Designing a nanobody against a barley powdery mildew protein

The target was a putative candidate secreted effector protein from Blumeria graminis f. sp. hordei, and the binder was a nanobody (VHH).

Target sequence: MKFSNTASIATLAGLSLLMPAVYGKLMYECWDSTRFEIETIRYYALHASPENTTVLDPTYDDGKIYGVFHFTKSVNSKENKYSVQTVEKEPFIRLFDMTSLARECHIRDLND

Starting design: EVQLVESGGGLVQAGGSLRLSCVASGITSSFKFMAWYRQPPGNERDWVATIFGDSTHYADSVKGRFTVSRDNAKNTLYLQMNSLEPEDTATYYCWDVFKGIWGQGTLVTVSS

Every structure and effect described here came from computational prediction, not experiment. Residues are numbered sequentially along each chain, without an antibody numbering scheme.

The starting design sat against the target's Phe92, touching it with Phe33 in CDR1, framework Tyr37, and Trp95 and Val97 in CDR3. In CDR2, Phe52 lay on target Tyr66 and His57 on target Glu88 and Lys89. Phe98 in CDR3 reached the target's helical Ala45 and Leu46. Each variant was built on the running best and compared with it.

Variant 1. H57S changed the CDR2 histidine on target Glu88 and Lys89, and G100E a CDR3 glycine that grazed target Arg42. With both applied, predicted binding went up, making this the running best. The pose shifted: Ser57 hydrogen-bonded to target Tyr66 and Glu88, and Glu100 formed a salt bridge with target Arg42. Either the well-placed hydroxyl or the paired charges could explain the gain.

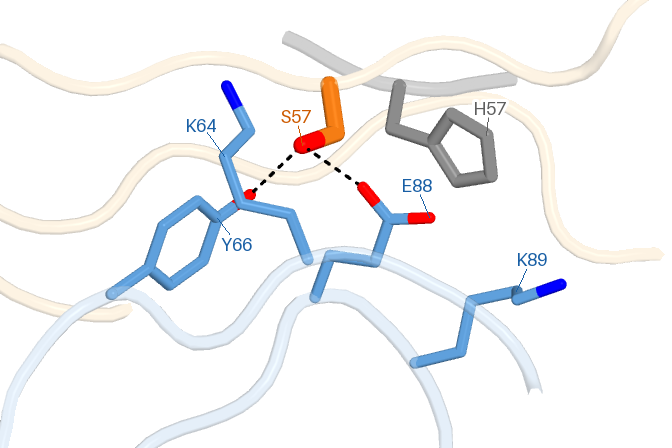
H57S near target Lys64, Tyr66, Glu88 and Lys89, with the old side chain gray, the new one orange and target residues blue. These views use one predicted model apiece and draw its polar contacts as dashes; some don't hold up in repeat predictions, and the text doesn't count them.

Variant 2. A35I enlarged a CDR1 alanine resting on target Phe92, and E100L replaced the partner of target Arg42. Relative to the running best, modelled binding deteriorated. In a shifted pose, Ile35 still touched Phe92, and Leu100 lay against target Ile38 and Arg42. Hydrophobic contact may have been a poor exchange for the salt bridge, or isoleucine too bulky.

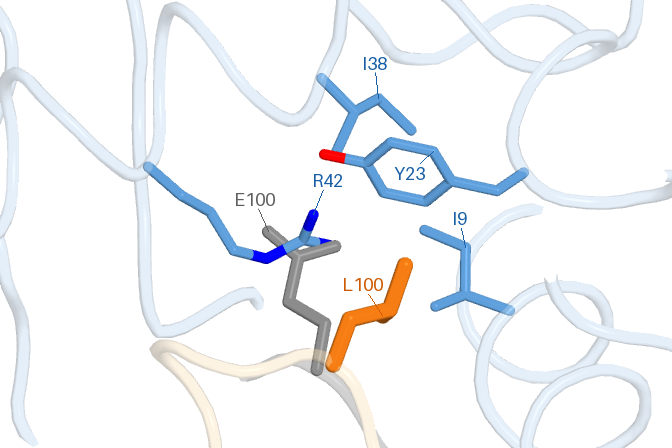
E100L near target Ile38 and Arg42, with the old binder laid onto the new pose.

Variant 3. In CDR1, F31L changed a residue without steady target contact, and K32Y a lysine hydrogen-bonded to the backbone of target Leu46; E100G changed the glutamate paired with target Arg42. With these edits, predicted affinity fell sharply. The pose moved, neither Leu31 nor Tyr32 held the target, and Gly100 only brushed Arg42. Losing both polar links without replacement probably contributed.

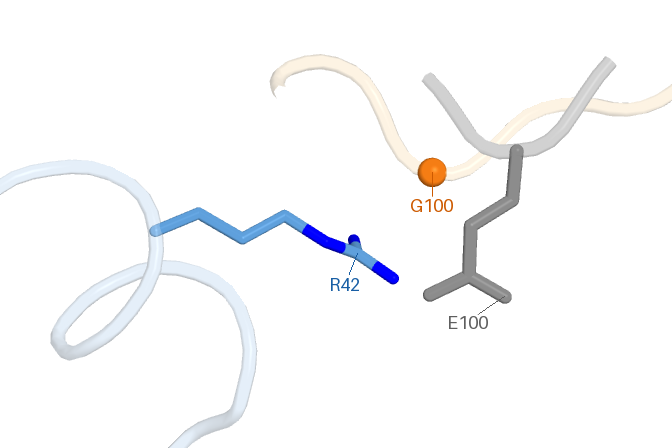
E100G beside target Arg42.

Variant 4. F33L altered the ring on target Tyr66, Thr86 and Phe92, and E100Q the partner of target Arg42. T50K replaced a CDR2 threonine that touched target Tyr66, Glu88 and Phe92 and hydrogen-bonded to the Glu88 backbone. Computed binding afterwards was far weaker. No reliable pose emerged, so the lost ring, the neutralized charge and the long lysine all remained suspects.

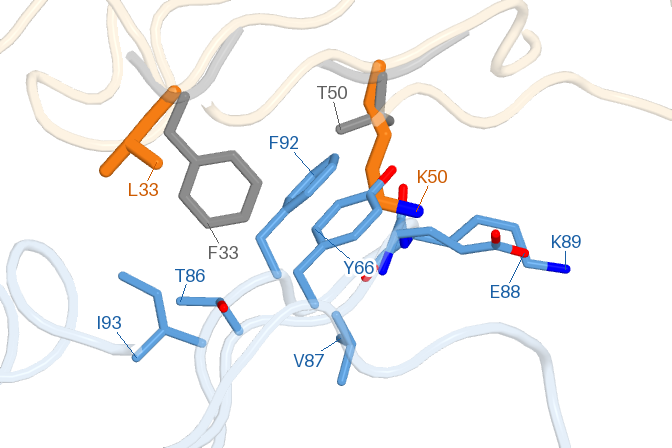
T50K and F33L near target Tyr66, Thr86, Glu88 and Phe92, laid onto the earlier pose.

Variant 5. T50L changed the same threonine, and F52N the CDR2 ring on target Tyr66 and Thr86. When these were applied, predicted binding dropped steeply, and the model could not place the binder with confidence. Leucine lacks threonine's hydroxyl and asparagine offers little hydrophobic surface, so both may have loosened the fit around target Tyr66.

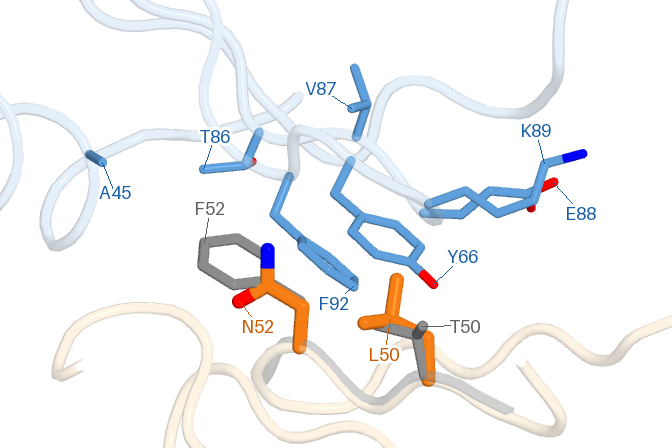
T50L and F52N near target Tyr66, Thr86 and Glu88, laid onto the earlier pose.

Variant 6. Three edits fell in CDR1: T28I at a position without steady contact, K32M at the lysine bonded to target Leu46, and F33Y at the ring on target Tyr66, Thr86 and Phe92. Against the running best, modelled binding improved, and all three were carried forward. Tyr33 kept the ring's contacts and added hydrogen bonds to the backbone of target Val87 and Phe92. Met32 packed against target Leu46, while Ile28 stayed uninvolved. The gain plausibly came from a hydroxyl satisfying backbone groups and a hydrophobic side chain meeting a leucine.

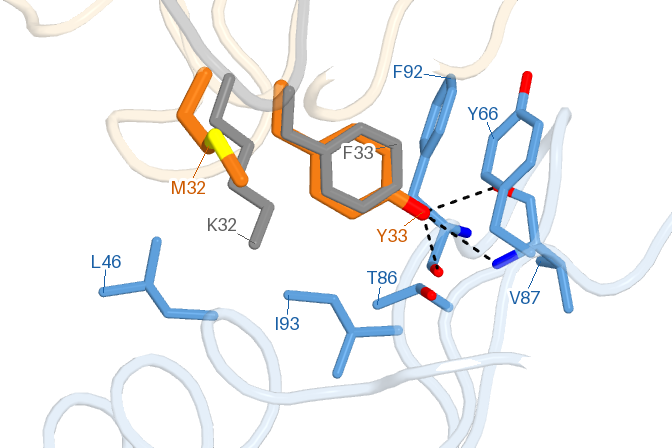
F33Y and K32M near target Leu46, Tyr66, Val87 and Phe92.

Variant 7. F52Y added a hydroxyl to the ring on target Tyr66 and Thr86. F98Y did likewise to the CDR3 ring on target Arg42, Ala45, Leu46 and Ile93. With this pair, predicted affinity fell greatly, and the pose became uncertain. A buried hydroxyl needs room and a partner, and at least one site may have lacked them.

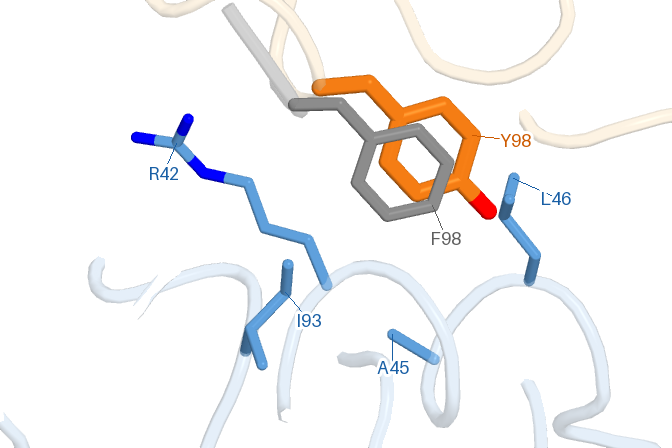
F98Y near target Arg42, Ala45, Leu46 and Ile93.

Variant 8. G53E changed a CDR2 glycine without steady contact, and F98L the ring spanning target Arg42, Ala45, Leu46 and Ile93. Expected binding afterwards was about the same, and the running best stood. Glu53 skimmed target Leu46 and Ala48. Leu98 lost Ala45 and Ile93 but kept Leu46 and Arg42, including a backbone hydrogen bond to the latter. A smaller hydrophobic group apparently sufficed, unless Glu53 offset a loss.

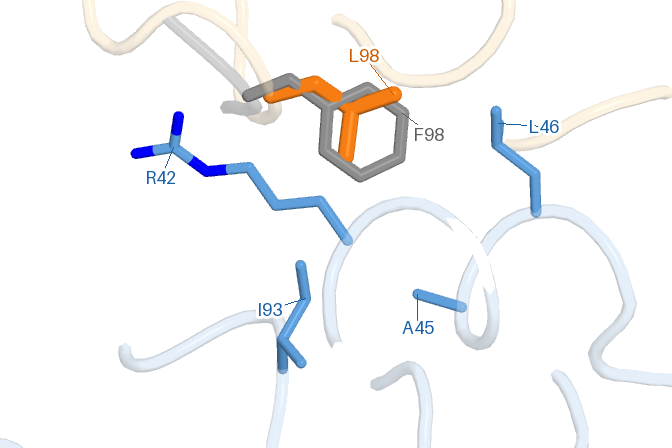
F98L near target Arg42, Ala45, Leu46 and Ile93.

Variant 9. S29F in CDR1 and K99E in CDR3 changed two residues without steady target contact. Once they were applied, predicted binding went up, giving a new running best. Phe29 lay across Arg42, Tyr43 and Leu46 on the target helix, while Glu99 just reached Arg42. The ring probably buried additional surface, and reversing the charge may have suited the nearby arginine.

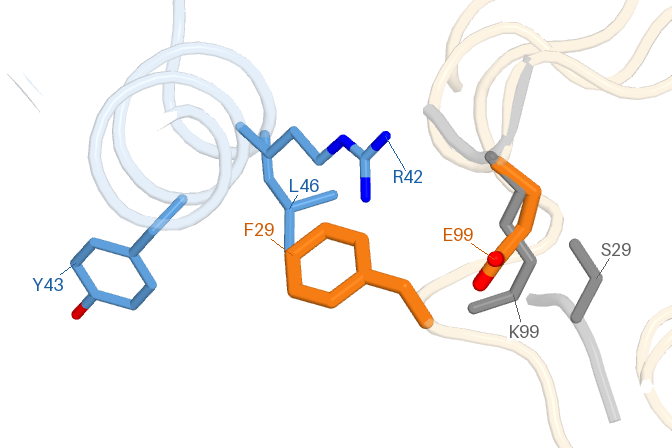
S29F and K99E near target Arg42, Tyr43 and Leu46, with the old binder laid onto the new pose.

Variant 10. T50S trimmed the threonine touching target Tyr66, Glu88 and Phe92, and S57Y enlarged the serine bonded to target Tyr66 and Glu88. Relative to the running best, computed binding deteriorated badly, with no dependable pose. Both edits kept a hydroxyl, suggesting that its position and the surrounding shape also mattered.

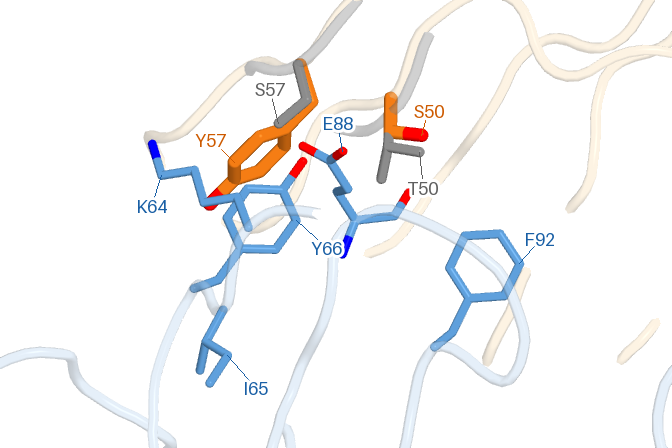
S57Y and T50S near target Tyr66, Glu88 and Phe92, laid onto the earlier pose.

Variant 11. F29I and F98P replaced the two rings meeting target Arg42 and Leu46, and F52W enlarged the one on target Tyr66 and Thr86. With these edits, predicted affinity fell a long way. No trustworthy pose remained to show why, though proline, which restricts the backbone and lacks an amide hydrogen, could have distorted CDR3.

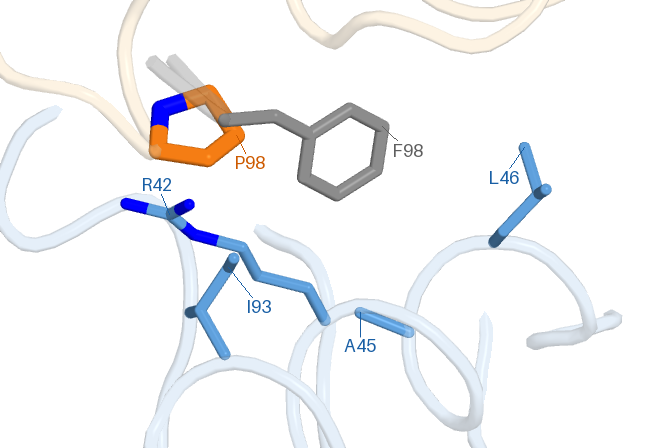
F98P near target Arg42, Ala45, Leu46 and Ile93, laid onto the earlier pose.

Variant 12. F52V shrank the residue on target Tyr66 and Thr86, and V97Y enlarged the CDR3 valine on target Phe92 and Ile93. Modelled binding after the pair was much weaker, and the binder's placement was unresolved. One edit may have left a gap while the other caused crowding.

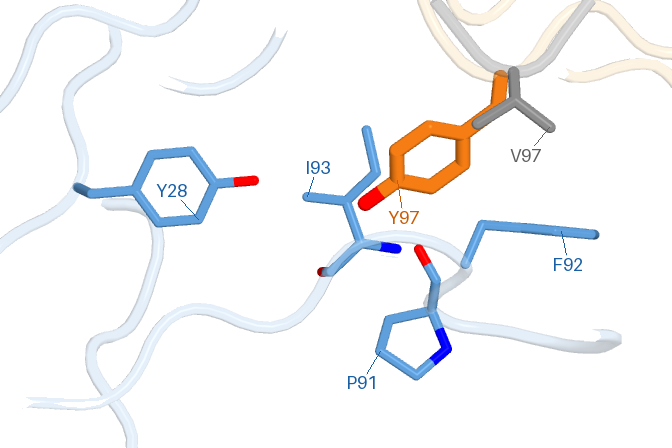
V97Y near target Phe92 and Ile93, laid onto the earlier pose.

Variant 13. F29L changed the ring on target Arg42, Tyr43 and Leu46. Y33G changed the tyrosine that touched target Tyr66, Thr86, Phe92 and Ile93 and bonded to the target backbone. When both were applied, predicted binding went far down, without a convincing pose. Glycine supplies neither ring nor hydroxyl, making Y33G the likelier cause.

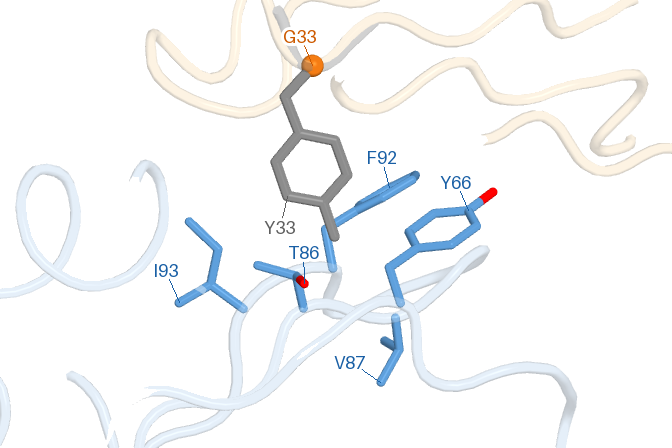
Y33G near target Tyr66, Val87 and Phe92, laid onto the earlier pose.

Variant 14. T50A and S57H replaced the two CDR2 residues that contacted both Tyr66 and Glu88 of the target. Against the running best, expected binding deteriorated severely, and no pose was secure. His57 had been accommodated in the starting design, so the trouble may have been Ala50, or losing both hydroxyls together.

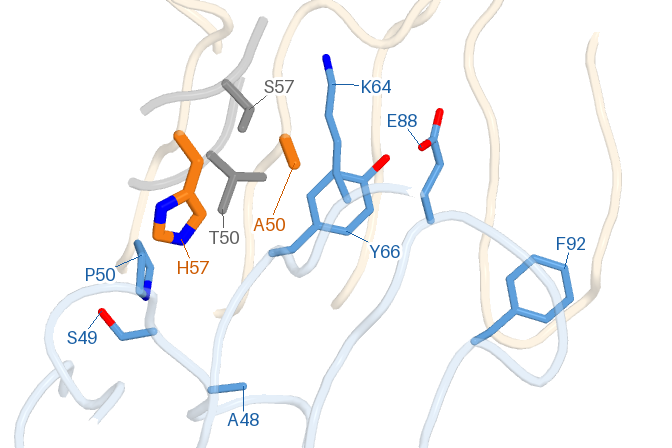
S57H and T50A near target Tyr66, Glu88 and Phe92.

Variant 15. A35D changed the alanine on target Phe92, F52W the ring on target Tyr66 and Thr86, and S57Y the serine bonded to target Tyr66 and Glu88. With all three, predicted affinity fell heavily, and the model settled on no clear pose. Burying a charge against Phe92 would be costly, and two larger rings may have crowded Tyr66.

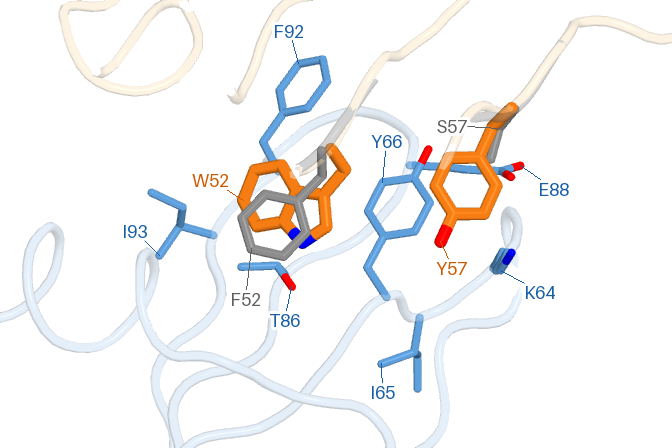
F52W and S57Y near target Tyr66, Thr86 and Glu88, laid onto the earlier pose.

Variant 16. S30L changed a CDR1 serine that grazed target Leu46, and Y33W the tyrosine bonded to the backbone of target Val87 and Phe92. Computed binding afterwards was far weaker, with the pose in doubt. Tryptophan is wider and has no hydroxyl, so it probably fitted poorly, though Leu30 could have contributed.

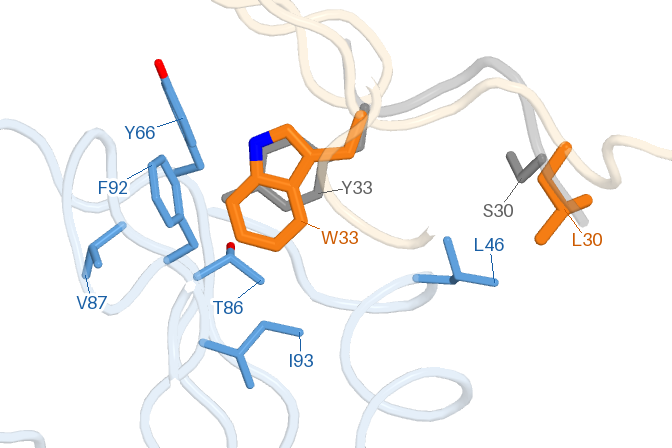
Y33W and S30L near target Leu46, Val87 and Phe92.

Variant 17. Y33I replaced that same tyrosine, and E99W the glutamate at the edge of target Arg42. Once these were applied, predicted binding dropped markedly, leaving no credible pose. Isoleucine likely lacked the reach and flat face for the target site, while tryptophan removed a possibly helpful charge.

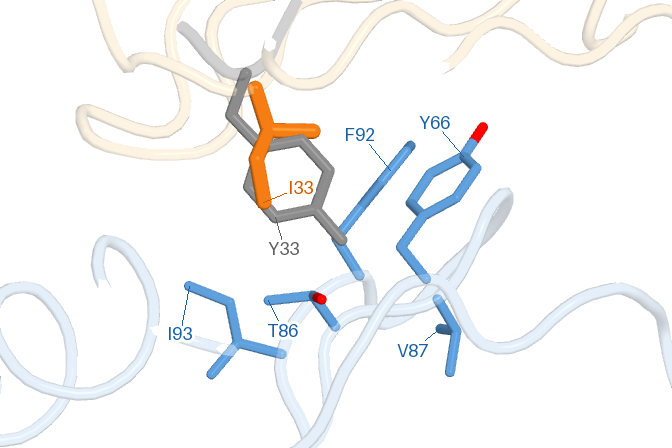
Y33I near target Tyr66, Val87 and Phe92, laid onto the earlier pose.

Variant 18. S57D changed the serine bonded to target Tyr66 and Glu88, and V97G the valine on target Phe92 and Ile93. Relative to the running best, modelled binding deteriorated greatly, and the binder had no well-defined position. Aspartate may have been repelled by Glu88, and glycine would have given up hydrophobic packing.

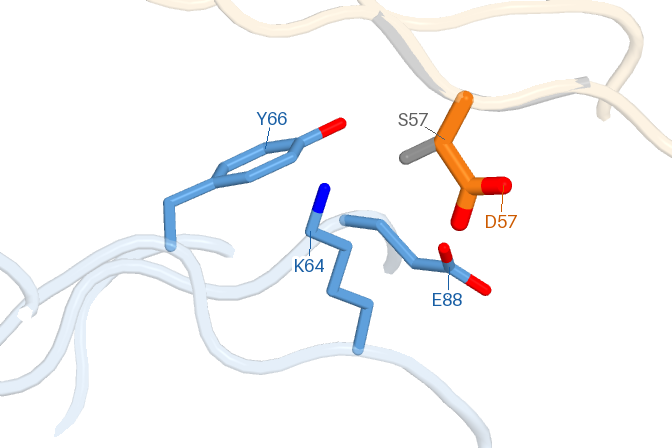
S57D near target Lys64, Tyr66 and Glu88, laid onto the earlier pose.

The best design overall was variant 9, carrying T28I, S29F, K32M, F33Y, H57S, K99E and G100E. Its interface was confidently modelled, and its predicted binding was far stronger than that of the starting design.

Final design: EVQLVESGGGLVQAGGSLRLSCVASGIIFSFMYMAWYRQPPGNERDWVATIFGDSTSYADSVKGRFTVSRDNAKNTLYLQMNSLEPEDTATYYCWDVFEEIWGQGTLVTVSS

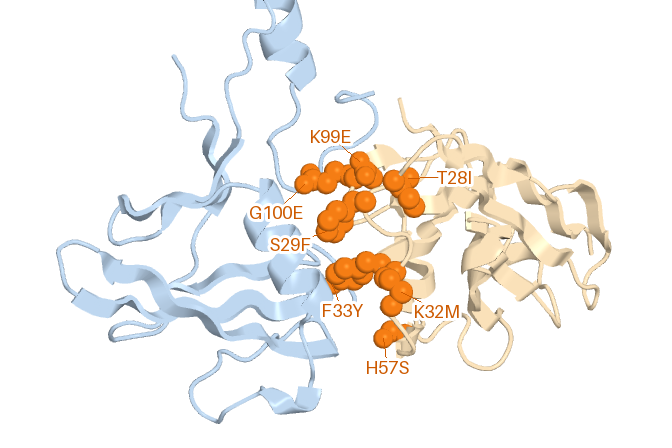
The final complex, with the target pale blue, the binder pale orange and side chains differing from the start as orange spheres.

Because edits always came in groups, the preferences at individual positions remained inferences. Around target Phe92, Ile93 and Tyr66, the predictions favored close hydrophobic packing from the binder's Tyr33, Ala35, Phe52 and Val97, supported by Tyr37 and Trp95. Tyr33 also offered a hydroxyl to the target backbone. Beside target Glu88, they favored small, uncharged hydroxyl side chains at binder Thr50 and Ser57, with framework Trp47 adding packing and a hydrogen bond. On the target helix, they favored hydrophobic cover for Leu46 and its neighbours from binder Phe29, Met32 and Phe98 (or possibly leucine at 98), and negative charge near target Arg42, chiefly from binder Glu100.

The predictions argued against giving up that salt bridge, putting a non-aromatic residue or tryptophan at binder position 33, or placing acids against target Phe92 or Glu88. They also argued against resizing binder Thr50, Phe52, Ser57 or Val97, since every variant that did so lost its defined pose.